Side-chain requirements for a minibinder against a Moraxella Sua5/YciO/YrdC/YwlC family protein

Target sequence: MQTLYLHPQNPQPRLLKQIANALNDAQLIIYPTQMGYAILSHMNAKNNLHKISTIHQIINTTHHTLLCRSLSEAAQYADINNQQFKIIKNQSNDIARFILSPTKQTPKYLNTKNAIGIHITNHPLTNALIDLLETPVVIHELHHEIIDTTTTYEIQENLSQHIDILVDAGTINPSPLSTKNLIE

Starting binder sequence: SMTKEEIKKDMADYEKILSNLEKDIKEVVDKMKKNGATEEDLEYLDFLLKIYTFRVKAYEKAKKEYQ

Folding the sequences together gives this model.
Amino acid sequence: MQTLYLHPQNPQPRLLKQIANALNDAQLIIYPTQMGYAILSHMNAKNNLHKISTIHQIINTTHHTLLCRSLSEAAQYADINNQQFKIIKNQSNDIARFILSPTKQTPKYLNTKNAIGIHITNHPLTNALIDLLETPVVIHELHHEIIDTTTTYEIQENLSQHIDILVDAGTINPSPLSTKNLIE
Amino acid sequence: SMTKEEIKKDMADYEKILSNLEKDIKEVVDKMKKNGATEEDLEYLDFLLKIYTFRVKAYEKAKKEYQ
């Protein structure tokens, strides 16, 4: 596992490009997000789901979740009607995952019982990374109750054999996503 | 890679999706013409136009692969 030290307020463009290239190569990375340190995978890297299954005890999610920069980006991969659009817009400041029906563009491996999770982020570090990728990323939350994720120390001890790159941006307090099912 | 029959089905699905989006766009535009534009109407129209553009690009890609 390689460790990269990313400045949280002034992220180095060279490192962001290196991280984006690693995701394009289907590498698994741990990256600072609005929810804290989380595992990111390229949307098209379906084989990473096998690797994630070997560490399911440390991961806190039941739905595959796409991290998107905007509602219009999310709408490429989730069906959003007028009523759902209004609900999501009214809750845009919440740290939330919305469960929605997938579209034809949604990779099949991310479709669990005709559902996909969407998180709209305004987090600068994740937006900078997604801007370089030009696609959403799959996010897997870490169980902060099982390992201390405020720093990278326990992340390194528990995940170094499973993750290709650890992006260390210092101390980050975890903030778990709420889940809101909008399919009905 | 997809078969020609699978691509033809995708094209038909996209045509239906685009037709429904065109209907939704028309409804918002007609509402704005009749009652005046609200900020919510403008945000929803902008959202629909972005999705329409994305779906057109996907449809044109499918048409190219069919030929």

The target was a Sua5/YciO/YrdC/YwlC family protein from Moraxella sp. Tifton1, or possibly one domain of it. Its site combined a largely nonpolar patch (L71, A75, I80 and F85) with polar residues (S72, Q76, N81, N82 and Q105) and lysines (K86, K89 and K104). The 67-residue binder initially met target K104 and Q105 through D10, D13 and Y14 on helix 1, while helix 2 ran across the site from E40 to R55. All structures and outcomes described here were predicted by computation, and none was tested experimentally.

The first mutation, Y14Q in binder helix 1, was expected to weaken binding relative to the starting design. The tyrosine had rested against target K104 and hydrogen-bonded to Q105, whereas the variant could not be placed confidently. Glutamine can also form hydrogen bonds, so the ring's reach or surface may have been what was missed.

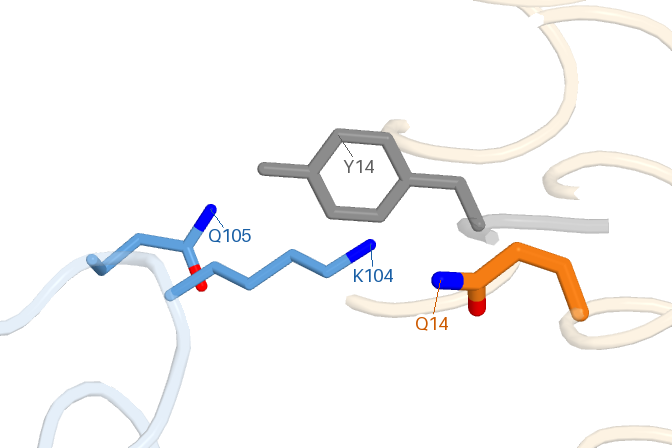
Y14Q beside target K104 and Q105, with the old side chain in gray, the new one in orange and target residues in blue. Each close-up shows one of several predicted models, with close polar atoms joined by dashes; the text goes by what most predictions agree on, which may be fewer bonds.

The main point about E43W, in helix 2, was that it weakened the predicted interaction. The glutamate had only grazed target F85 and K89, yet no reliable binding arrangement emerged with tryptophan. Either added bulk or the loss of negative charge near a lysine could have been responsible.

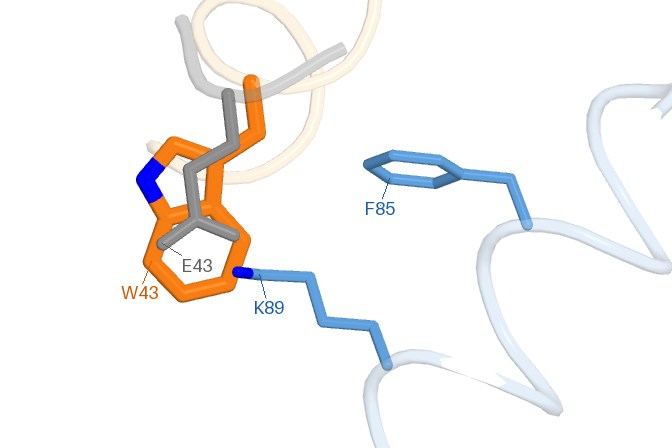
E43W with target F85 and K89.

Computed against the running best, D13N with K50L was negative for binding. Binder D13 had formed a salt bridge with target K104, and binder K50 had lain against target S72. The variant's placement was uncertain. Losing the charge pair was a plausible cause, but the mutations were not separated.

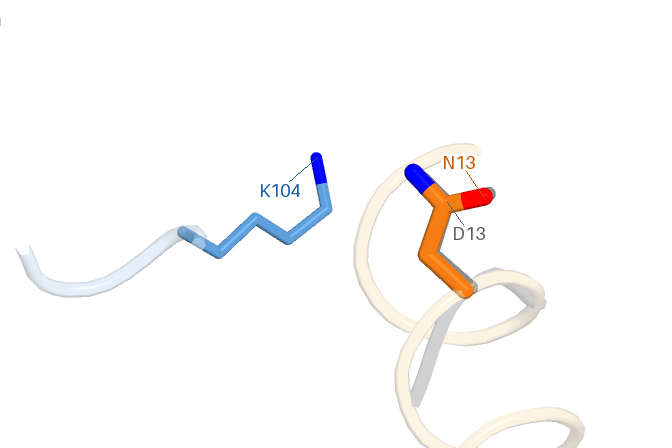
D13N near target K104, with the variant laid onto the earlier design's pose.

The variant carrying F54Y and K61E paralleled the running best in predicted binding and was not kept. On helix 2, the new tyrosine retained phenylalanine's contact with target Q76 but not with Q105, while binder I17 gained contact with target K104. Position 61 had no lasting contact in either form.

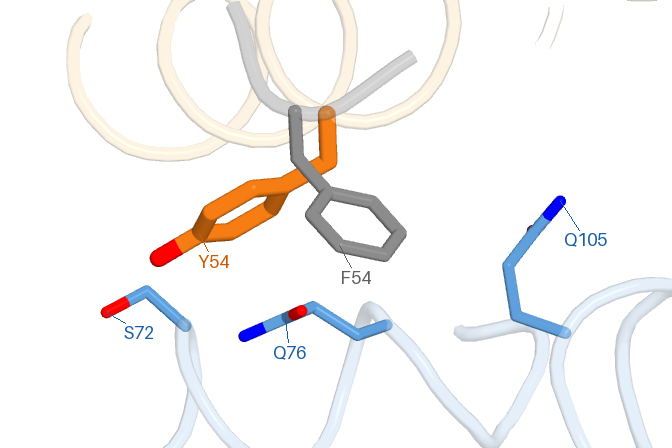
F54Y with target S72, Q76 and Q105.

F54E was expected to weaken binding. An aromatic ring lying against target Q76 and Q105 gave way to a smaller, charged side chain, and the complex was no longer confidently modelled. These glutamines, although polar, seemed to prefer a broad surface to lie against.

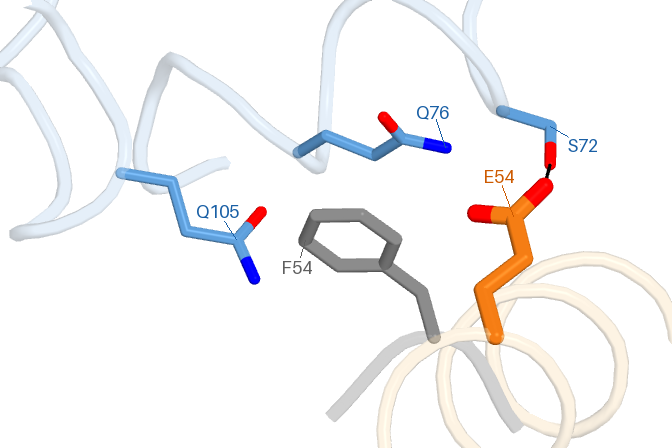
F54E with target S72, Q76 and Q105.

For E43K, the prediction was a weaker interaction. The glutamate's marginal contact with target F85 and K89 gave way to an ill-defined complex. Repulsion from K89 was plausible, and together with the tryptophan result this suggested a preference for an acid at binder position 43.

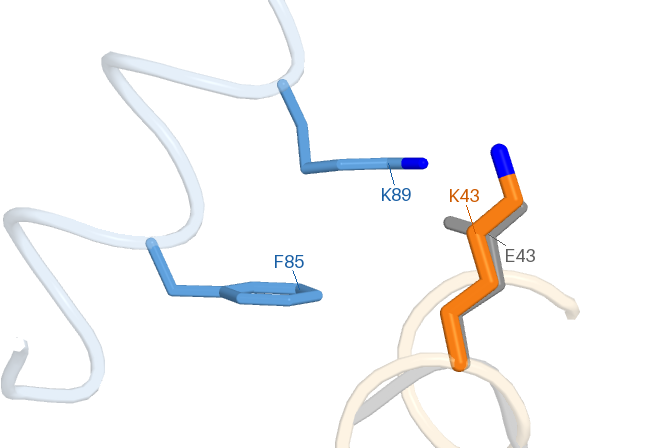
E43K near target F85 and K89, with the variant laid onto the earlier design's pose.

When I51R was computed against the running best, the outcome was unfavorable. The isoleucine on helix 2 had sat against target S72 and A75, and the arginine variant found no convincing fit. A long, charged side chain was probably hard to accommodate beside the nonpolar patch.

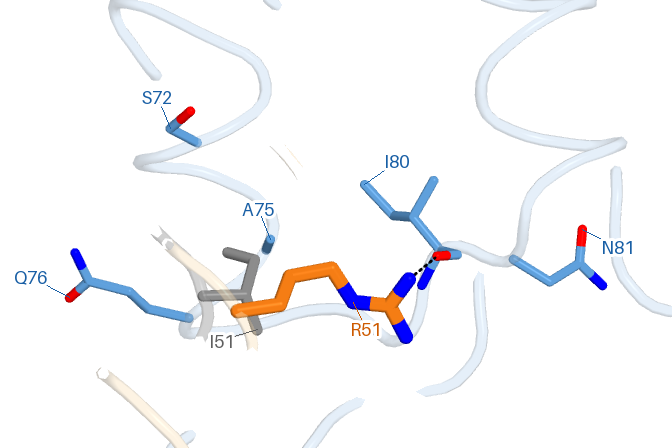
I51R with target S72, A75, Q76, I80 and N81.

The D10Q and Y44M variant underperformed the running best in modelled binding. It removed both the acid paired with target K104 and the helix 2 ring that covered target N82 and F85, leaving the binder's position unresolved. Either loss could have accounted for the result.

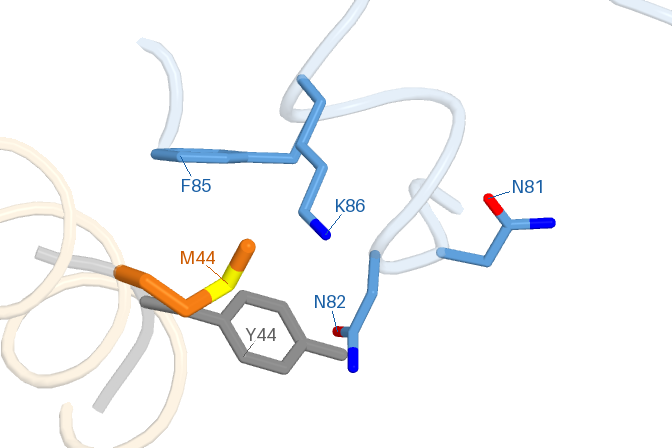
Y44M with target N81, N82, F85 and K86.

A58V, in helix 2, was expected to improve binding, and the variant replaced the starting design as the running best. Valine, like alanine, only brushed target Q105, and binder Y14 lost its hydrogen bond to that residue. The contacts did not explain the gain.

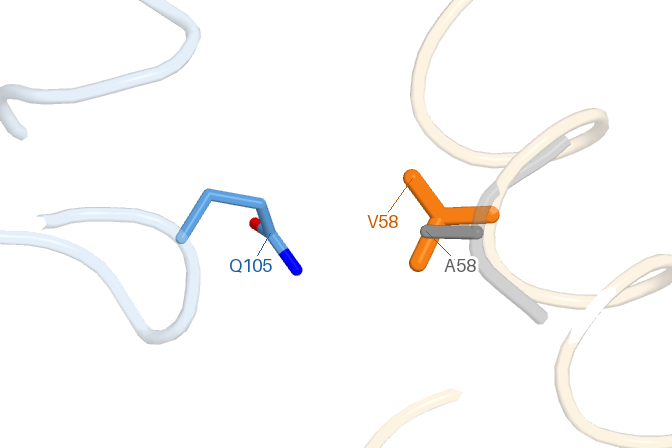
A58V with target Q105.

The combined effect of M2Q and F54Y was to strengthen the predicted interaction, and both were carried forward. Binder position 2, in a loop, made no persistent contact before or after. Y54 again kept contact with target Q76 but not Q105, while binder Y14 recovered its hydrogen bond to Q105. Because F54Y had been neutral with another partner and background, the credit could not be assigned.

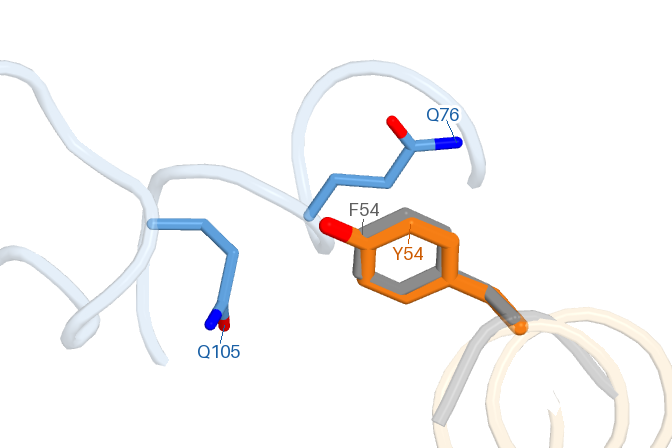
F54Y with target Q76 and Q105.

Computed against the running best, D24E in helix 1 was positive for binding and was retained. The aspartate had made no stable contact, whereas the longer glutamate just reached target N82. Binder Y44 also gained a hydrogen bond to the N82 backbone, so the benefit may have been partly indirect.

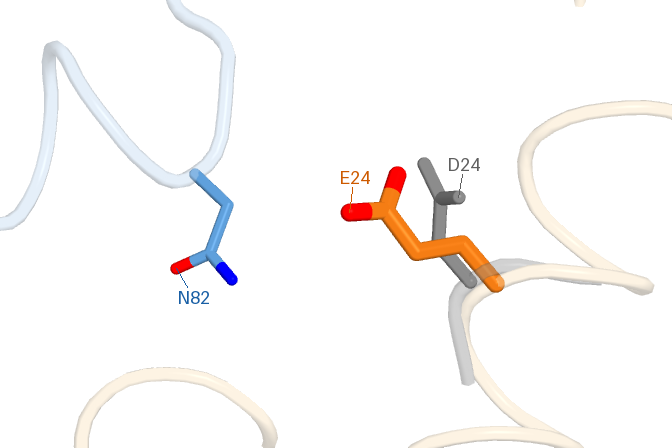
D24E with target N82.

The variant combining Y44F and I51M fell below the running best in predicted binding. F44 still lay against target N82 and F85 but lacked the hydroxyl for the backbone hydrogen bond, and M51 kept target A75 while losing S72. Elsewhere, binder R55 gained a hydrogen bond to the A75 backbone, and binder E40 stopped packing against target K86.

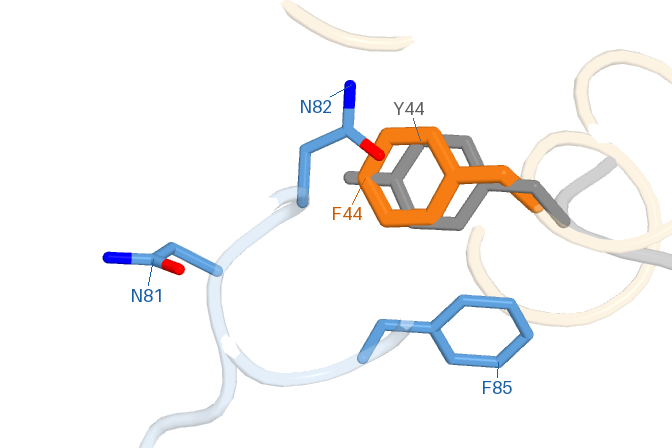
Y44F with target N81, N82 and F85.

Y44F alone was also expected to weaken binding. The ring's contacts with target N82 and F85 survived, but the hydrogen bond to the N82 backbone did not. Since the two side chains differ only by a hydroxyl, this pointed to that bond as a useful part of the interface.

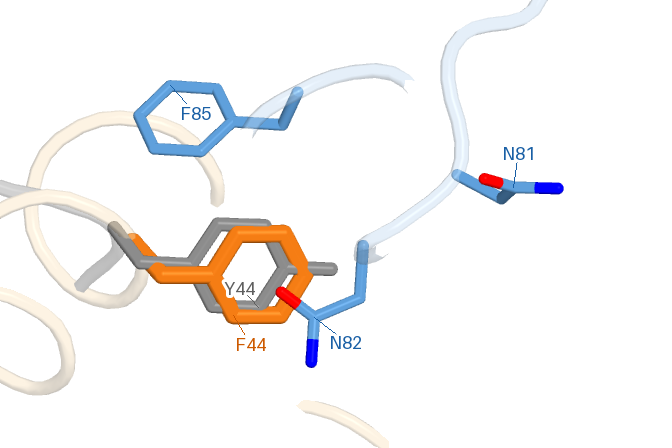
Y44F beside target N81, N82 and F85.

The notable thing about Y14F was that it weakened the modelled interaction. The tyrosine had hydrogen-bonded to target Q105, which phenylalanine only skimmed. Read alongside Y14Q, this suggested that position 14 benefited from a ring and a polar tip together.

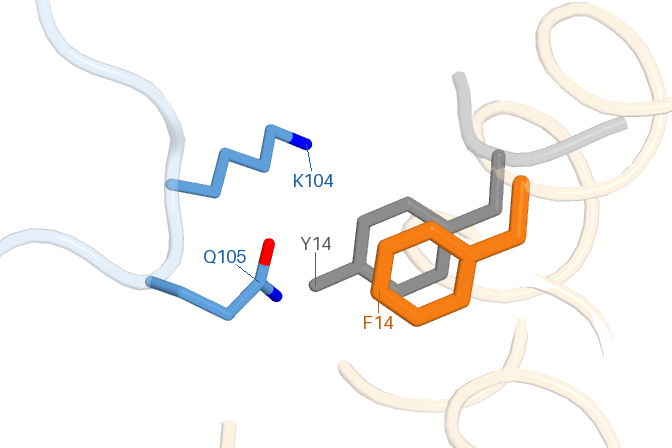
Y14F with target K104 and Q105.

For R55Y in helix 2, the computed comparison was favorable, and the variant became the running best. Arginine's hydrogen bond to target Q105 was replaced by packing of the tyrosine against that residue. Binder Y54 gained a hydrogen bond to Q105, and binder D10 and E43 settled against target K104 and F85 respectively, although binder I51 lost target S72. The ring may have seated the binder better, and shedding a positive charge could also have suited this lysine-rich site.

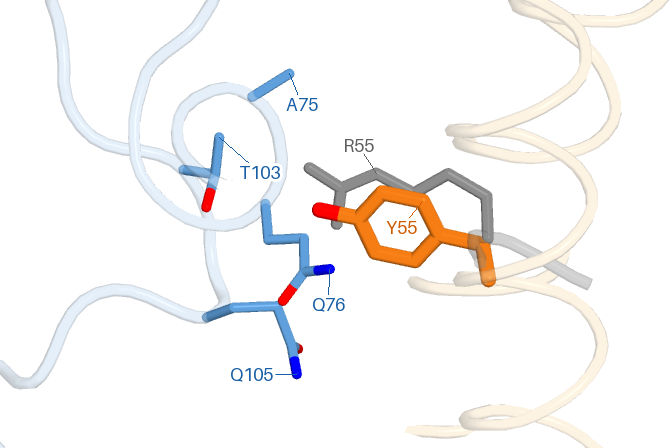
R55Y with target A75, Q76, T103 and Q105.

The E40D and I51L variant matched the running best in predicted binding and was not adopted. On helix 2, the shorter aspartate lost glutamate's packing and salt bridge with target K86, while leucine preserved the contact with target A75. Either that salt bridge mattered little or the leucine offset its loss.

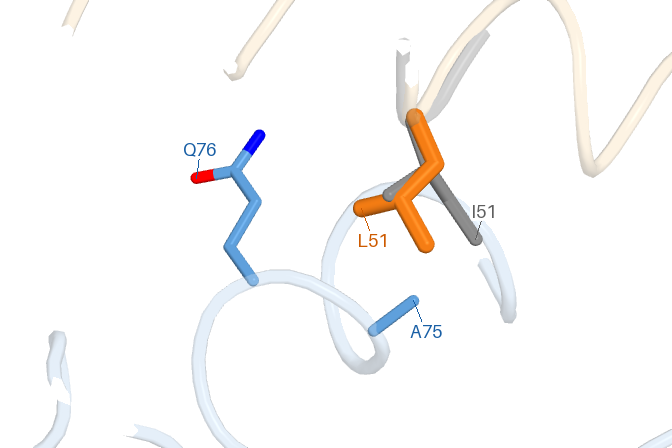
I51L with target A75 and Q76.

Y14H with V58L was expected to leave binding as it was, and the running best stood. Histidine gave up tyrosine's packing against target K104 and its hydrogen bond to Q105, while the larger L58 made fuller contact with Q105. Binder D10 and D13 no longer packed against K104, binder K9 came near that like charge, and binder Y54 lost its hydrogen bond. The leucine may have compensated for these losses, but it was not tested alone.

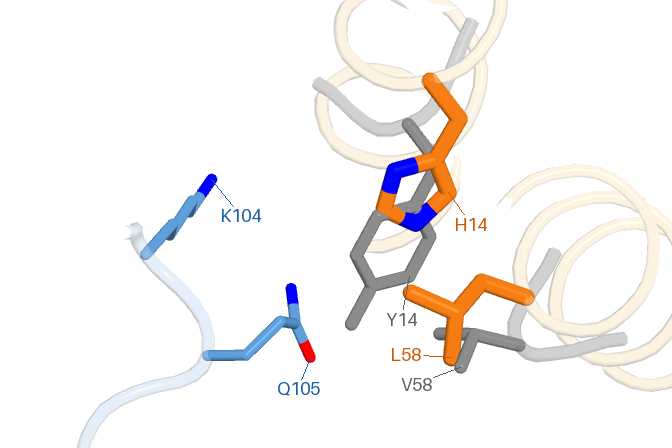
Y14H and V58L with target K104 and Q105.

Together, F47M and I51L strengthened the predicted interaction, and both were kept. On helix 2, methionine retained phenylalanine's contacts with target L71, A75, I80 and F85, dropping the one with polar S72. L51 reached target Q76 as well as A75, and binder E43 gained a salt bridge with target K89. Flexible methionine and differently branched leucine may have fitted the patch better as a pair, although neither was isolated.

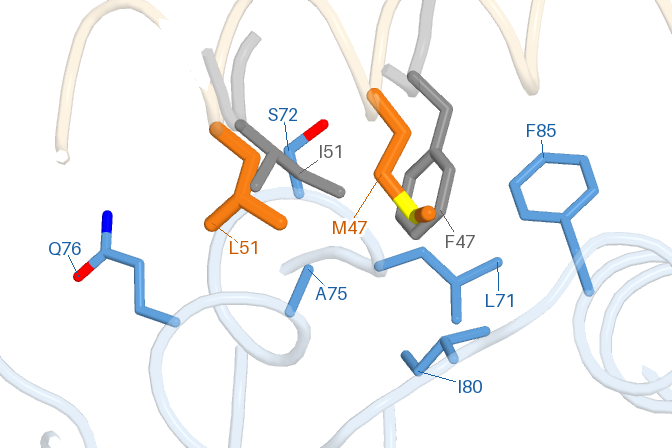
F47M and I51L with target L71, S72, A75, Q76, I80 and F85.

This last variant was the best overall, carrying M2Q, D24E, F47M, I51L, F54Y, R55Y and A58V. Its predicted binding was far better than that of the starting design, and its interface was modelled with confidence, although binder K31 lay close to the like charge of target K86.

Final binder sequence: SQTKEEIKKDMADYEKILSNLEKEIKEVVDKMKKNGATEEDLEYLDMLLKLYTYYVKVYEKAKKEYQ

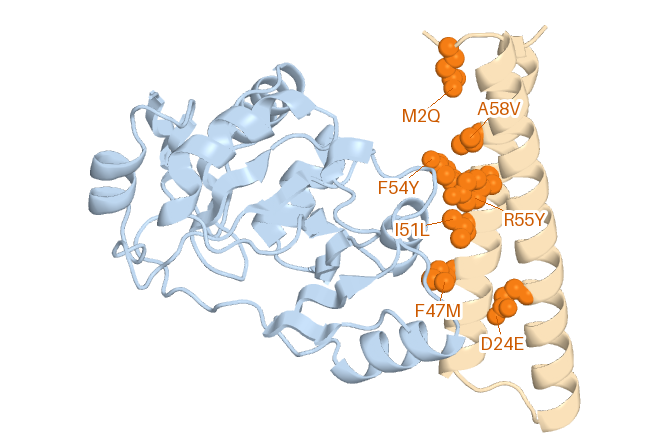
The final complex, with the target in pale blue, the binder in pale orange and side chains that differ from the start as orange spheres.

Overall, the predictions favored nonpolar side chains at binder positions 47 and 51, best seen as methionine with leucine, over the patch around target A75. They favored tyrosine at 44, to cover target F85 and bond to the N82 backbone, and tyrosines at 14, 54 and 55 around target Q105, with valine preferred to alanine at nearby 58. Acids at binder positions 10 and 13 complemented target K104, glutamate at 43 complemented target K89, and glutamate was preferred to aspartate at 24. The predictions argued against charged replacements such as arginine at 51 or glutamate at 54, against lysine or tryptophan at 43, and against removing the tyrosine hydroxyl at 14 or 44.